The target is a bacterial GIY-YIG domain-containing protein.

Target sequence: MARRPHYHVYVIELSKDVLLEPRFRKSNPDYVEGQPCVYVGMTGLDPDVRFDKHKAGIQANRYVTKYGLRLLPDLYEGFNPMRYEDAQAREVEIGIDLRSAGFGVWQA

Starting nanobody, numbered sequentially along the chain: EVQLVESGGGLVQPGGSLRLSCAASGRSIFVYKTAWYRQAPGKGRELVAGINIYGSTYYADSVKGRFTISRDNAKNTLYLQMNSLRPEDTAVYYCAAALLFNDDLSRLRPSDVDYWGQGTLVTVSS

A model of the two together, with the target as the first chain:
Amino acid sequence: MARRPHYHVYVIELSKDVLLEPRFRKSNPDYVEGQPCVYVGMTGLDPDVRFDKHKAGIQANRYVTKYGLRLLPDLYEGFNPMRYEDAQAREVEIGIDLRSAGFGVWQA
Amino acid sequence: EVQLVESGGGLVQPGGSLRLSCAASGRSIFVYKTAWYRQAPGKGRELVAGINIYGSTYYADSVKGRFTISRDNAKNTLYLQMNSLRPEDTAVYYCAAALLFNDDLSRLRPSDVDYWGQGTLVTVSS
């Protein structure tokens, strides 16, 4: 439906090998050792489709391509779908909440 | 600091159902391992059910097949659906949240819990 919200937030688990990346570590000064590492994103696509594009290197985040393991739909599917502006705000809020819990987070 | 407030307790006949809610405020509930504990008079707190950030669940053997834990991240709320209630389910039920990183919900001891609700009484009696 043309007026229905169709934007999605999503969360991808990253291999902890991402902690070897200096830019990732620098972006996560409050990381608590042992906590998960994740990528938080937003898309107009189905998150499954967006994840596949990341893994194929198509318009992809390099950490997701190299370190992405799986989507974590239990964290985000209850928010979706949303209007663009709401998805933008939710993406930011998810990142803030996860970092406050000591997660390693990457966001575009 | 998350604050947890339970509701939905009450008096129910054996075989009945109740749905407990735990409203969280101050921080998003999805960043925690969350669980329901219960405490019968004169006993310690017993883990009833848990759910972690990945959506994996745990149930104590005494409640498997009768109770269902769930959460609604948009409403910032944890639930416990309790069916086929028995007199031995009578207890104060507590909502719990923990920041521990491991996934083994069966090892979540009361001393590992970071935040507790105030509890809601469930009485199962004919």

All structures and binding outcomes here are computed predictions, with no measurements behind them.

## Design 1: V31M/I53V

The starting nanobody is the first reference. Its V31, in CDR1, rests against the target's helical D97, L98 and A101, while I53, in CDR2, touches target F103. With V31M/I53V, the modelled interaction gets much weaker. No reliable pose emerges, so any explanation is tentative: methionine may be too long to fit against the helix, or valine too short to reach F103.

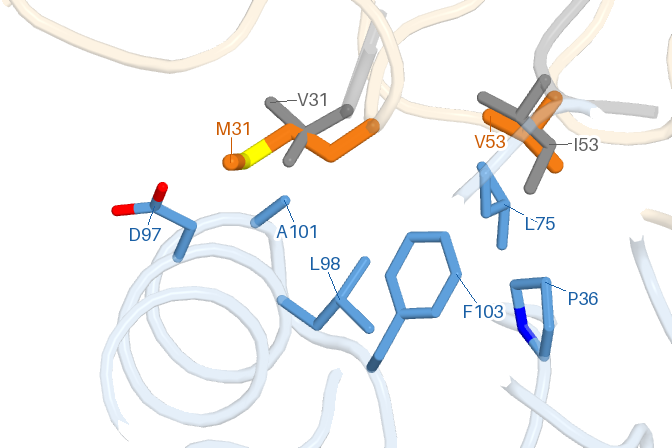
V31M/I53V near target D97, L98, A101 and F103, with old side chains gray, new ones orange and target residues blue. These views use one predicted model apiece and draw its polar contacts as dashes; the text goes by what most predictions agree on, which may be fewer bonds.

## Design 2: L99Y/N102G

Both edits fall in CDR3, where L99 grazes target Q35 and A101 and N102 has no lasting contact. This design is less likely to bind, by the model, and its placement is uncertain. Tyrosine's bulk could crowd the interface edge, or glycine could loosen the loop.

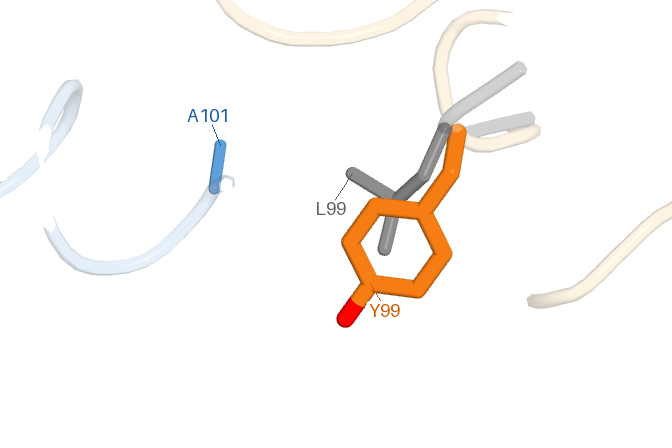
L99Y beside target A101.

## Design 3: S28L/T34N

In CDR1, S28 touches and hydrogen-bonds to target D97, whereas T34 makes no consistent contact. S28L/T34N is expected to be a much stronger binder and becomes the reference.

L28 lies along the target helix at E93, I94 and D97, with a backbone hydrogen bond to D97. Binder R27, I53 and L99 gain contacts with target D97, P36 and A101 respectively, although binder F30 loses target L98. Leucine plausibly helps by covering I94 and the nonpolar stems of the two acidic side chains, but this pair alone cannot separate its effect from that of N34.

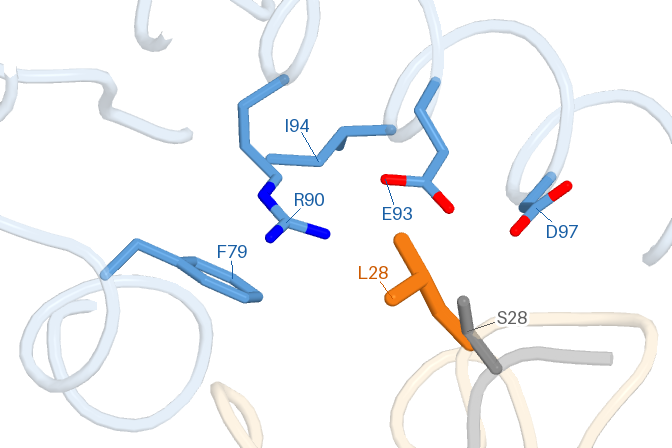
S28L with target E93, I94 and D97.

## Design 4: Y54D/F101Y

Y54 in CDR2 hydrogen-bonds to target E13 and lies against both E13 and L72. F101 in CDR3 only brushes target G34 and Q35. Editing both weakens the modelled interaction greatly. D54 has just a faint contact with target D74, while Y101 settles against target Q35 and P36. A likely cost is trading a well-seated ring for a short, negative side chain near the acidic E13.

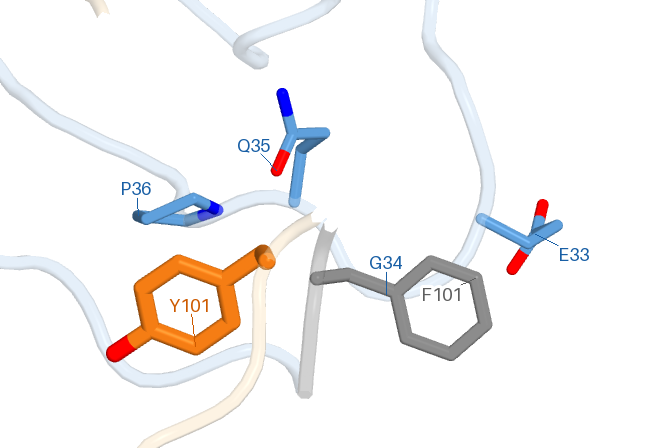
F101Y beside target G34, Q35 and P36.

## Design 5: F30Y/F101Y

Each edit adds a hydroxyl to a ring. F30 in CDR1 sits among the target's hydrophobic L75, F79 and I94, and F101 skims target G34 and Q35. By the model, binding becomes far less likely, and no dependable pose is found. Burying a hydroxyl without a partner at position 30 would be costly, though F101Y may share the blame.

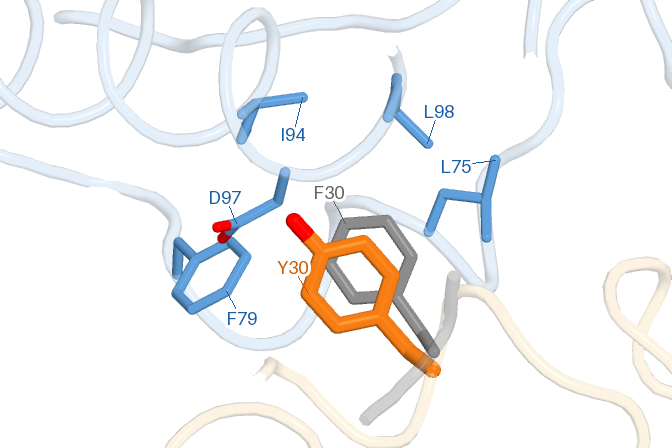
F30Y among target L75, F79 and I94.

## Design 6: L28S/F101Y

Binder L28, which spans target E93, I94 and D97, returns to serine, and the peripheral F101 becomes tyrosine. The result is expected to be a weaker binder. S28 hydrogen-bonds to D97 but reaches neither E93 nor I94, and Y101 touches target G34. Binder R27 and L99 lose their contacts with target D97 and A101. Reduced coverage of the helix is a reasonable explanation.

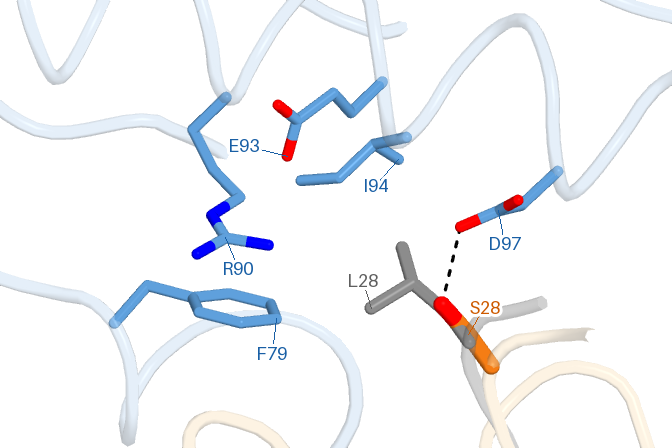
L28S with target E93, I94 and D97.

## Design 7: L28G/Y54E

L28G removes the side chain lying on target E93, I94 and D97, and Y54E replaces the ring against target E13 and L72 with an acid. The modelled interaction gets much weaker. There is no trustworthy pose to inspect, but two nonpolar surfaces are gone at once, and the new glutamate may repel E13.

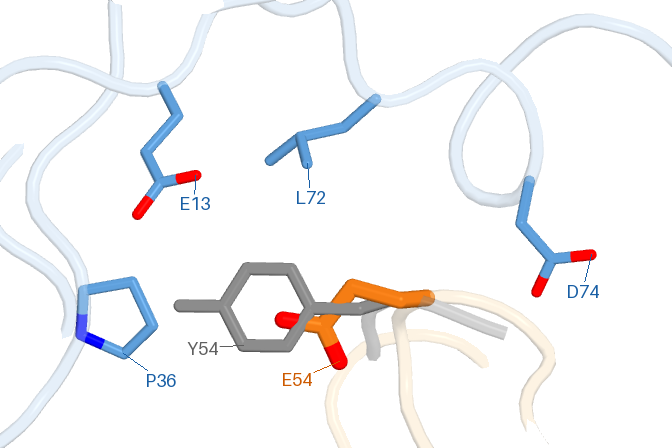
Y54E near target E13, P36, L72 and D74.

## Design 8: K33T/R107G

Neither K33 in CDR1 nor R107 in CDR3 holds a stable contact with the target. Replacing these two positive residues makes the nanobody more likely to bind, by the model, and both edits join S28L/T34N in the reference.

T33 and G107 do not engage the target either. Elsewhere, binder I53 trades target P36 for L75, Y54 gains target P36 but loses its hydrogen bond to E13, and framework A74 meets target G78. These mixed shifts do not clearly explain the gain, which may arise indirectly through loop shape or charge.

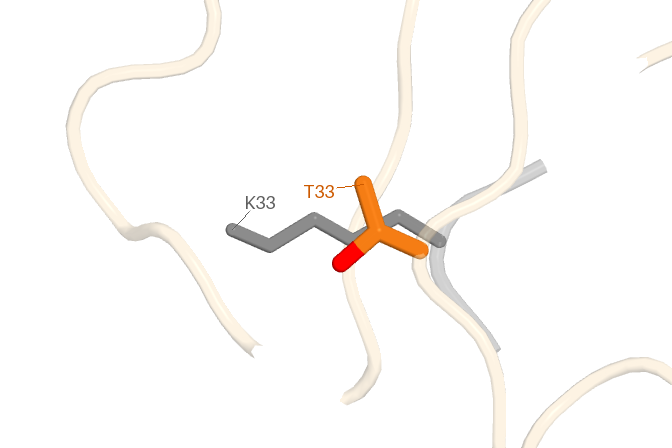
K33T, with no target residue close enough to be drawn.

## Design 9: L28R/I53W

In the reference, L28 covers target E93, I94 and D97, and I53 touches target L75 and F103. A much weaker binder is expected from L28R/I53W. R28 forms a salt bridge with E93, but loses I94 and approaches the target's positive R90. W53 adds target P36, V38 and L72, while its neighbour Y54 loses target E13 and P36. Charge repulsion, lost helix packing or crowding of Y54 could each outweigh the new contacts.

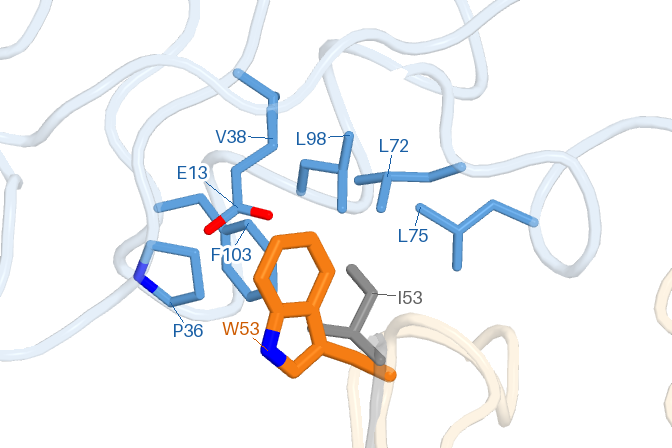
I53W among target P36, V38, L72, L75 and F103.

## Design 10: F30W/Y54F

Both positions stay aromatic. F30W enlarges the ring nestled against target L75, F79 and I94, and Y54F takes the hydroxyl from the ring on target E13, P36 and L72. The model finds this design far less likely to bind and cannot place it with confidence. Tryptophan may overfill its site, or the hydroxyl may matter near E13.

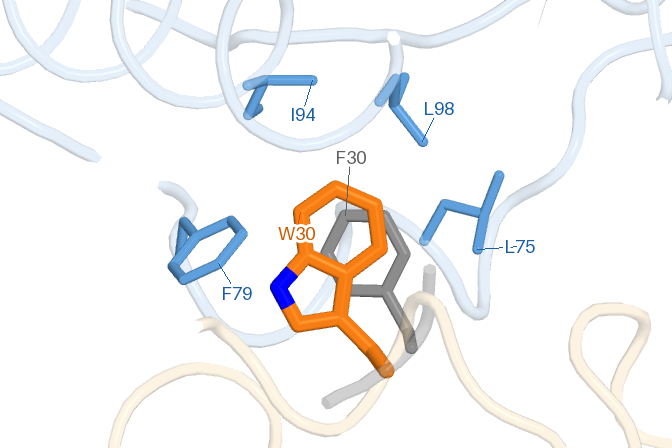
F30W with target L75, F79, I94 and L98.

## Design 11: L28S

This time L28, on target E93, I94 and D97, reverts to serine with no other edit. The modelled interaction weakens sharply. S28 touches only D97, to which it hydrogen-bonds, and binder R27 loses its own contact with that residue. Because N34 is still present, the comparison isolates the value of leucine: broad nonpolar coverage appears to suit this helix better than a small polar group.

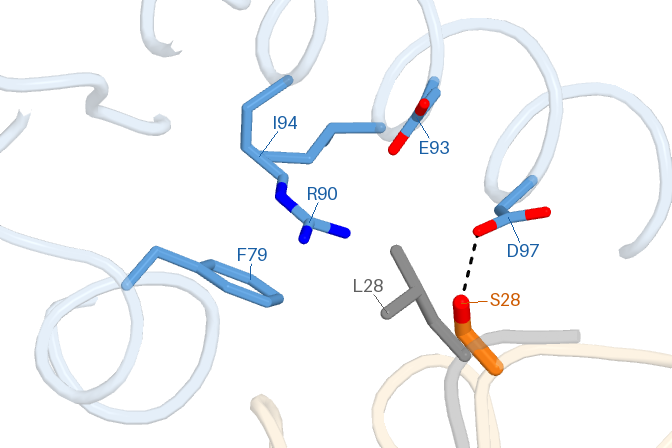
L28S beside target E93, I94 and D97.

## Design 12: V31T/G55Y

Binder V31 fits against target D97, L98 and A101, and G55 in CDR2 has no regular partner. With V31T/G55Y, binding is much less likely by the model, and the pose is unresolved. Threonine keeps valine's shape but brings a hydroxyl to a partly nonpolar site. Tyrosine at 55 could also disturb a turn that relies on glycine's flexibility.

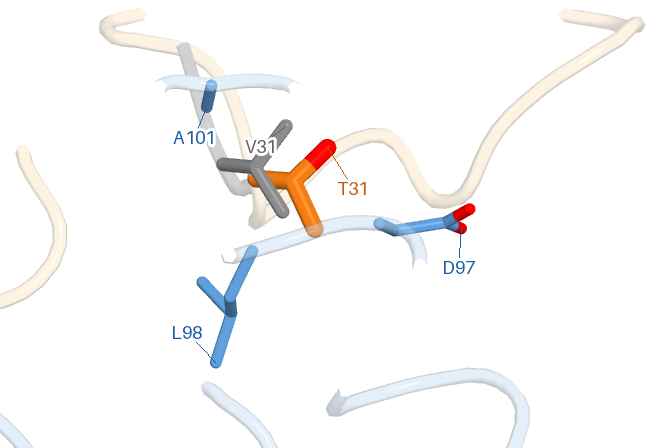
V31T against target D97, L98 and A101.

## Design 13: L28K/G55P

Lysine replaces the leucine on target E93, I94 and D97, and proline replaces the non-contacting G55. This pair is expected to give a far weaker binder. K28 keeps only D97 and sits near the like-charged target R90, while binder F30 loses I94. P55 touches target D74, and Y54 regains its hydrogen bond to target E13. Those gains apparently cannot offset a poorer fit on the helix or possible strain from proline.

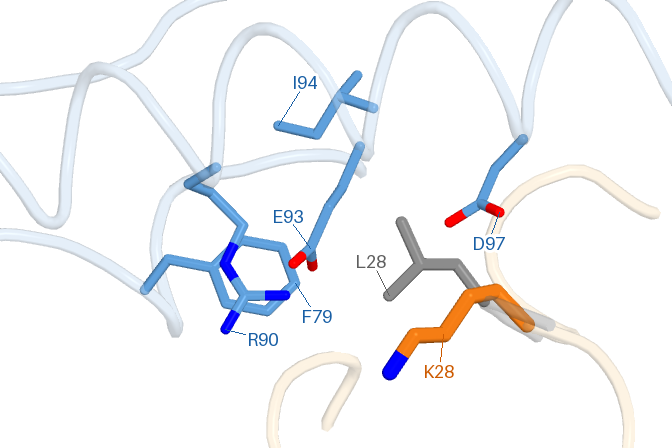
L28K near target R90, E93, I94 and D97.

## Design 14: I53F

A single CDR2 edit puts a phenyl ring where I53 touches target L75 and F103. The modelled interaction gets stronger, and I53F is carried forward into the reference.

F53 keeps both contacts and adds target P36, V38, L72 and L98, with no contact lost elsewhere. The ring seems to fill a hydrophobic hollow that isoleucine only partly occupies. Unlike the tryptophan of design 9, it leaves the contacts of binder Y54 intact.

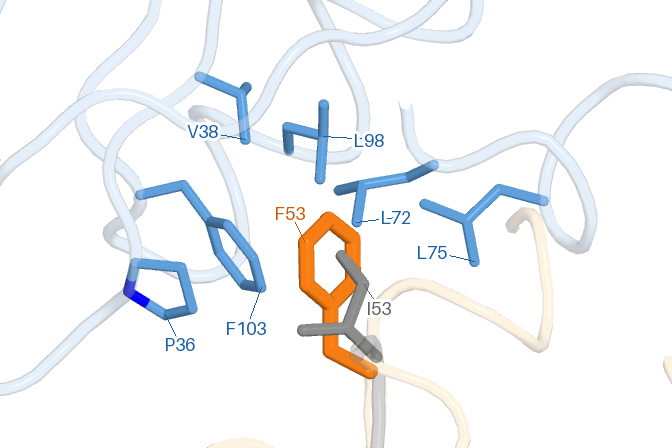
I53F among target P36, V38, L72, L75, L98 and F103.

## Design 15: F53W/F101A

F53W enlarges the ring in that hollow. F101A trims a CDR3 residue that now rests on target P36 and makes a backbone hydrogen bond to Q35. Together they leave the nanobody much less likely to bind, by the model. A101 keeps the hydrogen bond but loses P36, W53 misses target L98, and binder Y54 loses target E13, P36 and L72. Y54 suffers in both W53 designs, suggesting that tryptophan displaces it, although F101A may also contribute.

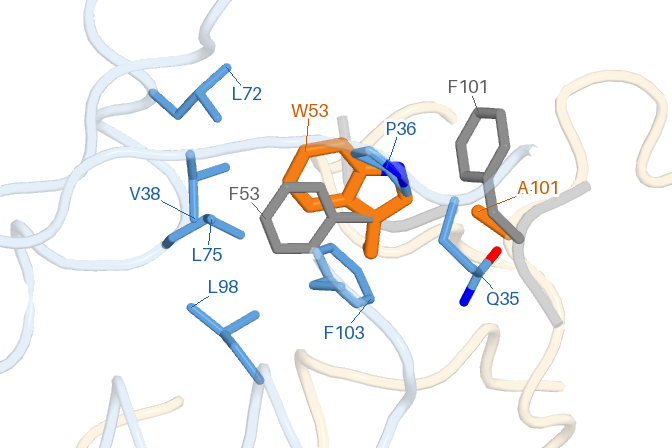
F53W/F101A with target Q35, P36, L72, L98 and F103.

## Design 16: R27P/Y54E

R27 in CDR1 leans on target D97, and Y54 covers target E13, P36 and L72. After R27P/Y54E, the modelled interaction is much weaker. P27 still touches D97, but binder L28 no longer packs against it. E54 forms a salt bridge with target R70, yet lies near the negative E13 and lacks the ring's contacts. One favorable charge pair probably cannot repay those costs, and proline may also distort CDR1.

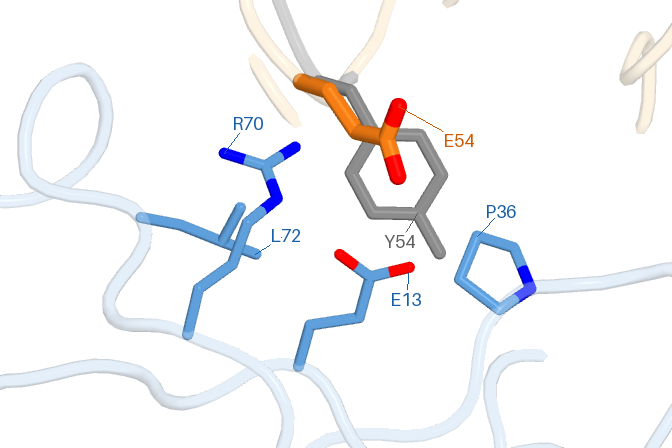
Y54E with target E13, P36, R70 and L72.

## Design 17: V31I/F53M

Both edits preserve hydrophobicity. V31I adds a carbon against target D97, L98 and A101, while F53M puts a flexible chain in the hollow around target L75 and F103. The design is expected to be a much weaker binder. I31 retains valine's partners, but M53 keeps only target P36, L75 and F103. Incomplete filling of the hollow is the likelier cause, though crowding at 31 cannot be excluded.

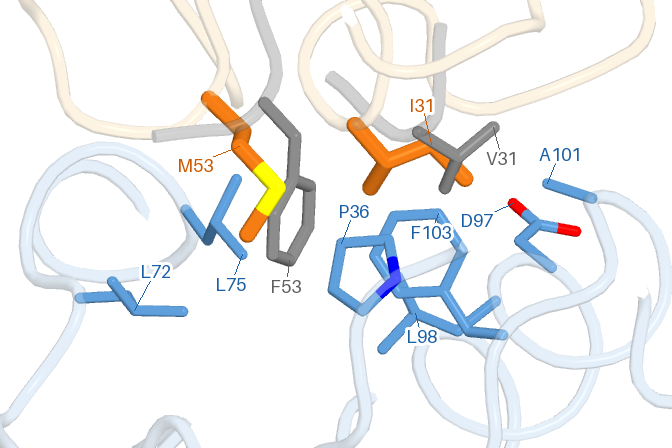
V31I/F53M near target P36, L75, D97, L98, A101 and F103.

## Design 18: Y54K/L100F

A positive side chain replaces the tyrosine on target E13, P36 and L72. In CDR3, L100, which grazes target V32 and Q35, becomes phenylalanine. The model rates binding as far less likely. K54 forms a salt bridge with E13 but nears target R70 and gives up P36 and L72. F100 finds no steady partner, and binder L99 and F101 lose their backbone hydrogen bonds to Q35. With E13 and R70 both nearby, either charge at 54 seems to meet repulsion as well as attraction.

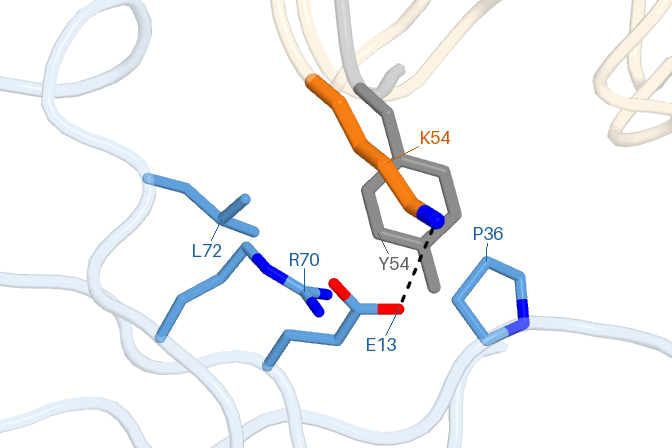
Y54K with target E13, P36, R70 and L72.

## Design 19: L28N/F101E

Two hydrophobic binder residues turn polar: L28, on target E93, I94 and D97, and F101, on target P36 with a backbone hydrogen bond to Q35. The modelled interaction gets far weaker, and no convincing pose remains. Asparagine probably covers the helix poorly, and glutamate is an unlikely substitute for a ring lying on proline.

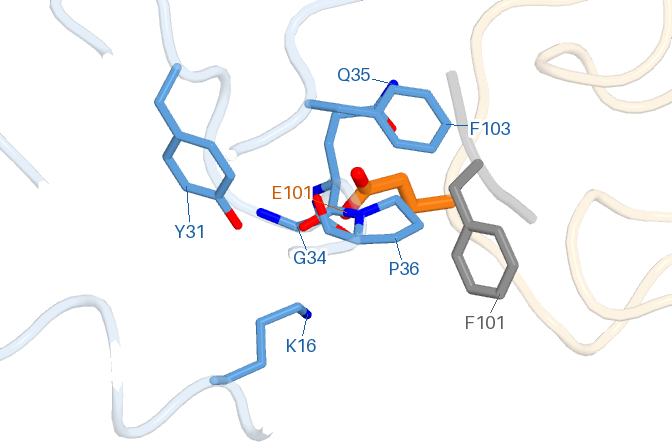
F101E laid onto the reference pose, near target G34, Q35 and P36.

## What the target wants from a binder

The best overall is design 14, which carries S28L/K33T/T34N/I53F/R107G and is expected to be a much stronger binder than the starting nanobody.

Final sequence: EVQLVESGGGLVQPGGSLRLSCAASGRLIFVYTNAWYRQAPGKGRELVAGINFYGSTYYADSVKGRFTISRDNAKNTLYLQMNSLRPEDTAVYYCAAALLFNDDLSGLRPSDVDYWGQGTLVTVSS

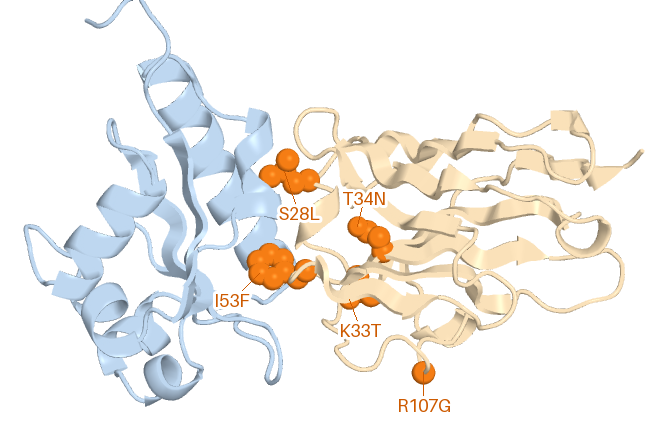
The final complex, with the target pale blue, the binder pale orange and side chains that differ from the start as orange spheres.

The predictions favor closely fitted hydrophobic side chains in CDR1 and CDR2. Single edits support leucine at 28, across target E93, I94 and D97, and phenylalanine at 53, among target P36, V38, L72, L75, L98 and F103. Paired edits suggest keeping F30 on target L75, F79 and I94, the compact V31 on target D97, L98 and A101, and the neutral ring of Y54 on target E13, P36 and L72.

Around this core, framework N73 hydrogen-bonds to the backbone of target D74 and L75, and CDR3 residues L99 and F101 make backbone hydrogen bonds to target Q35. K33T/R107G is favored as a pair without direct contact, while the contribution of T34N is unknown.

The predictions disfavor designs with small, polar or charged residues at 28, larger rings at 30, tryptophan or methionine at 53, and either charge at 54. Most of these warnings come from paired edits, but they agree on one point: no design that trades nonpolar packing for a salt bridge improves predicted binding.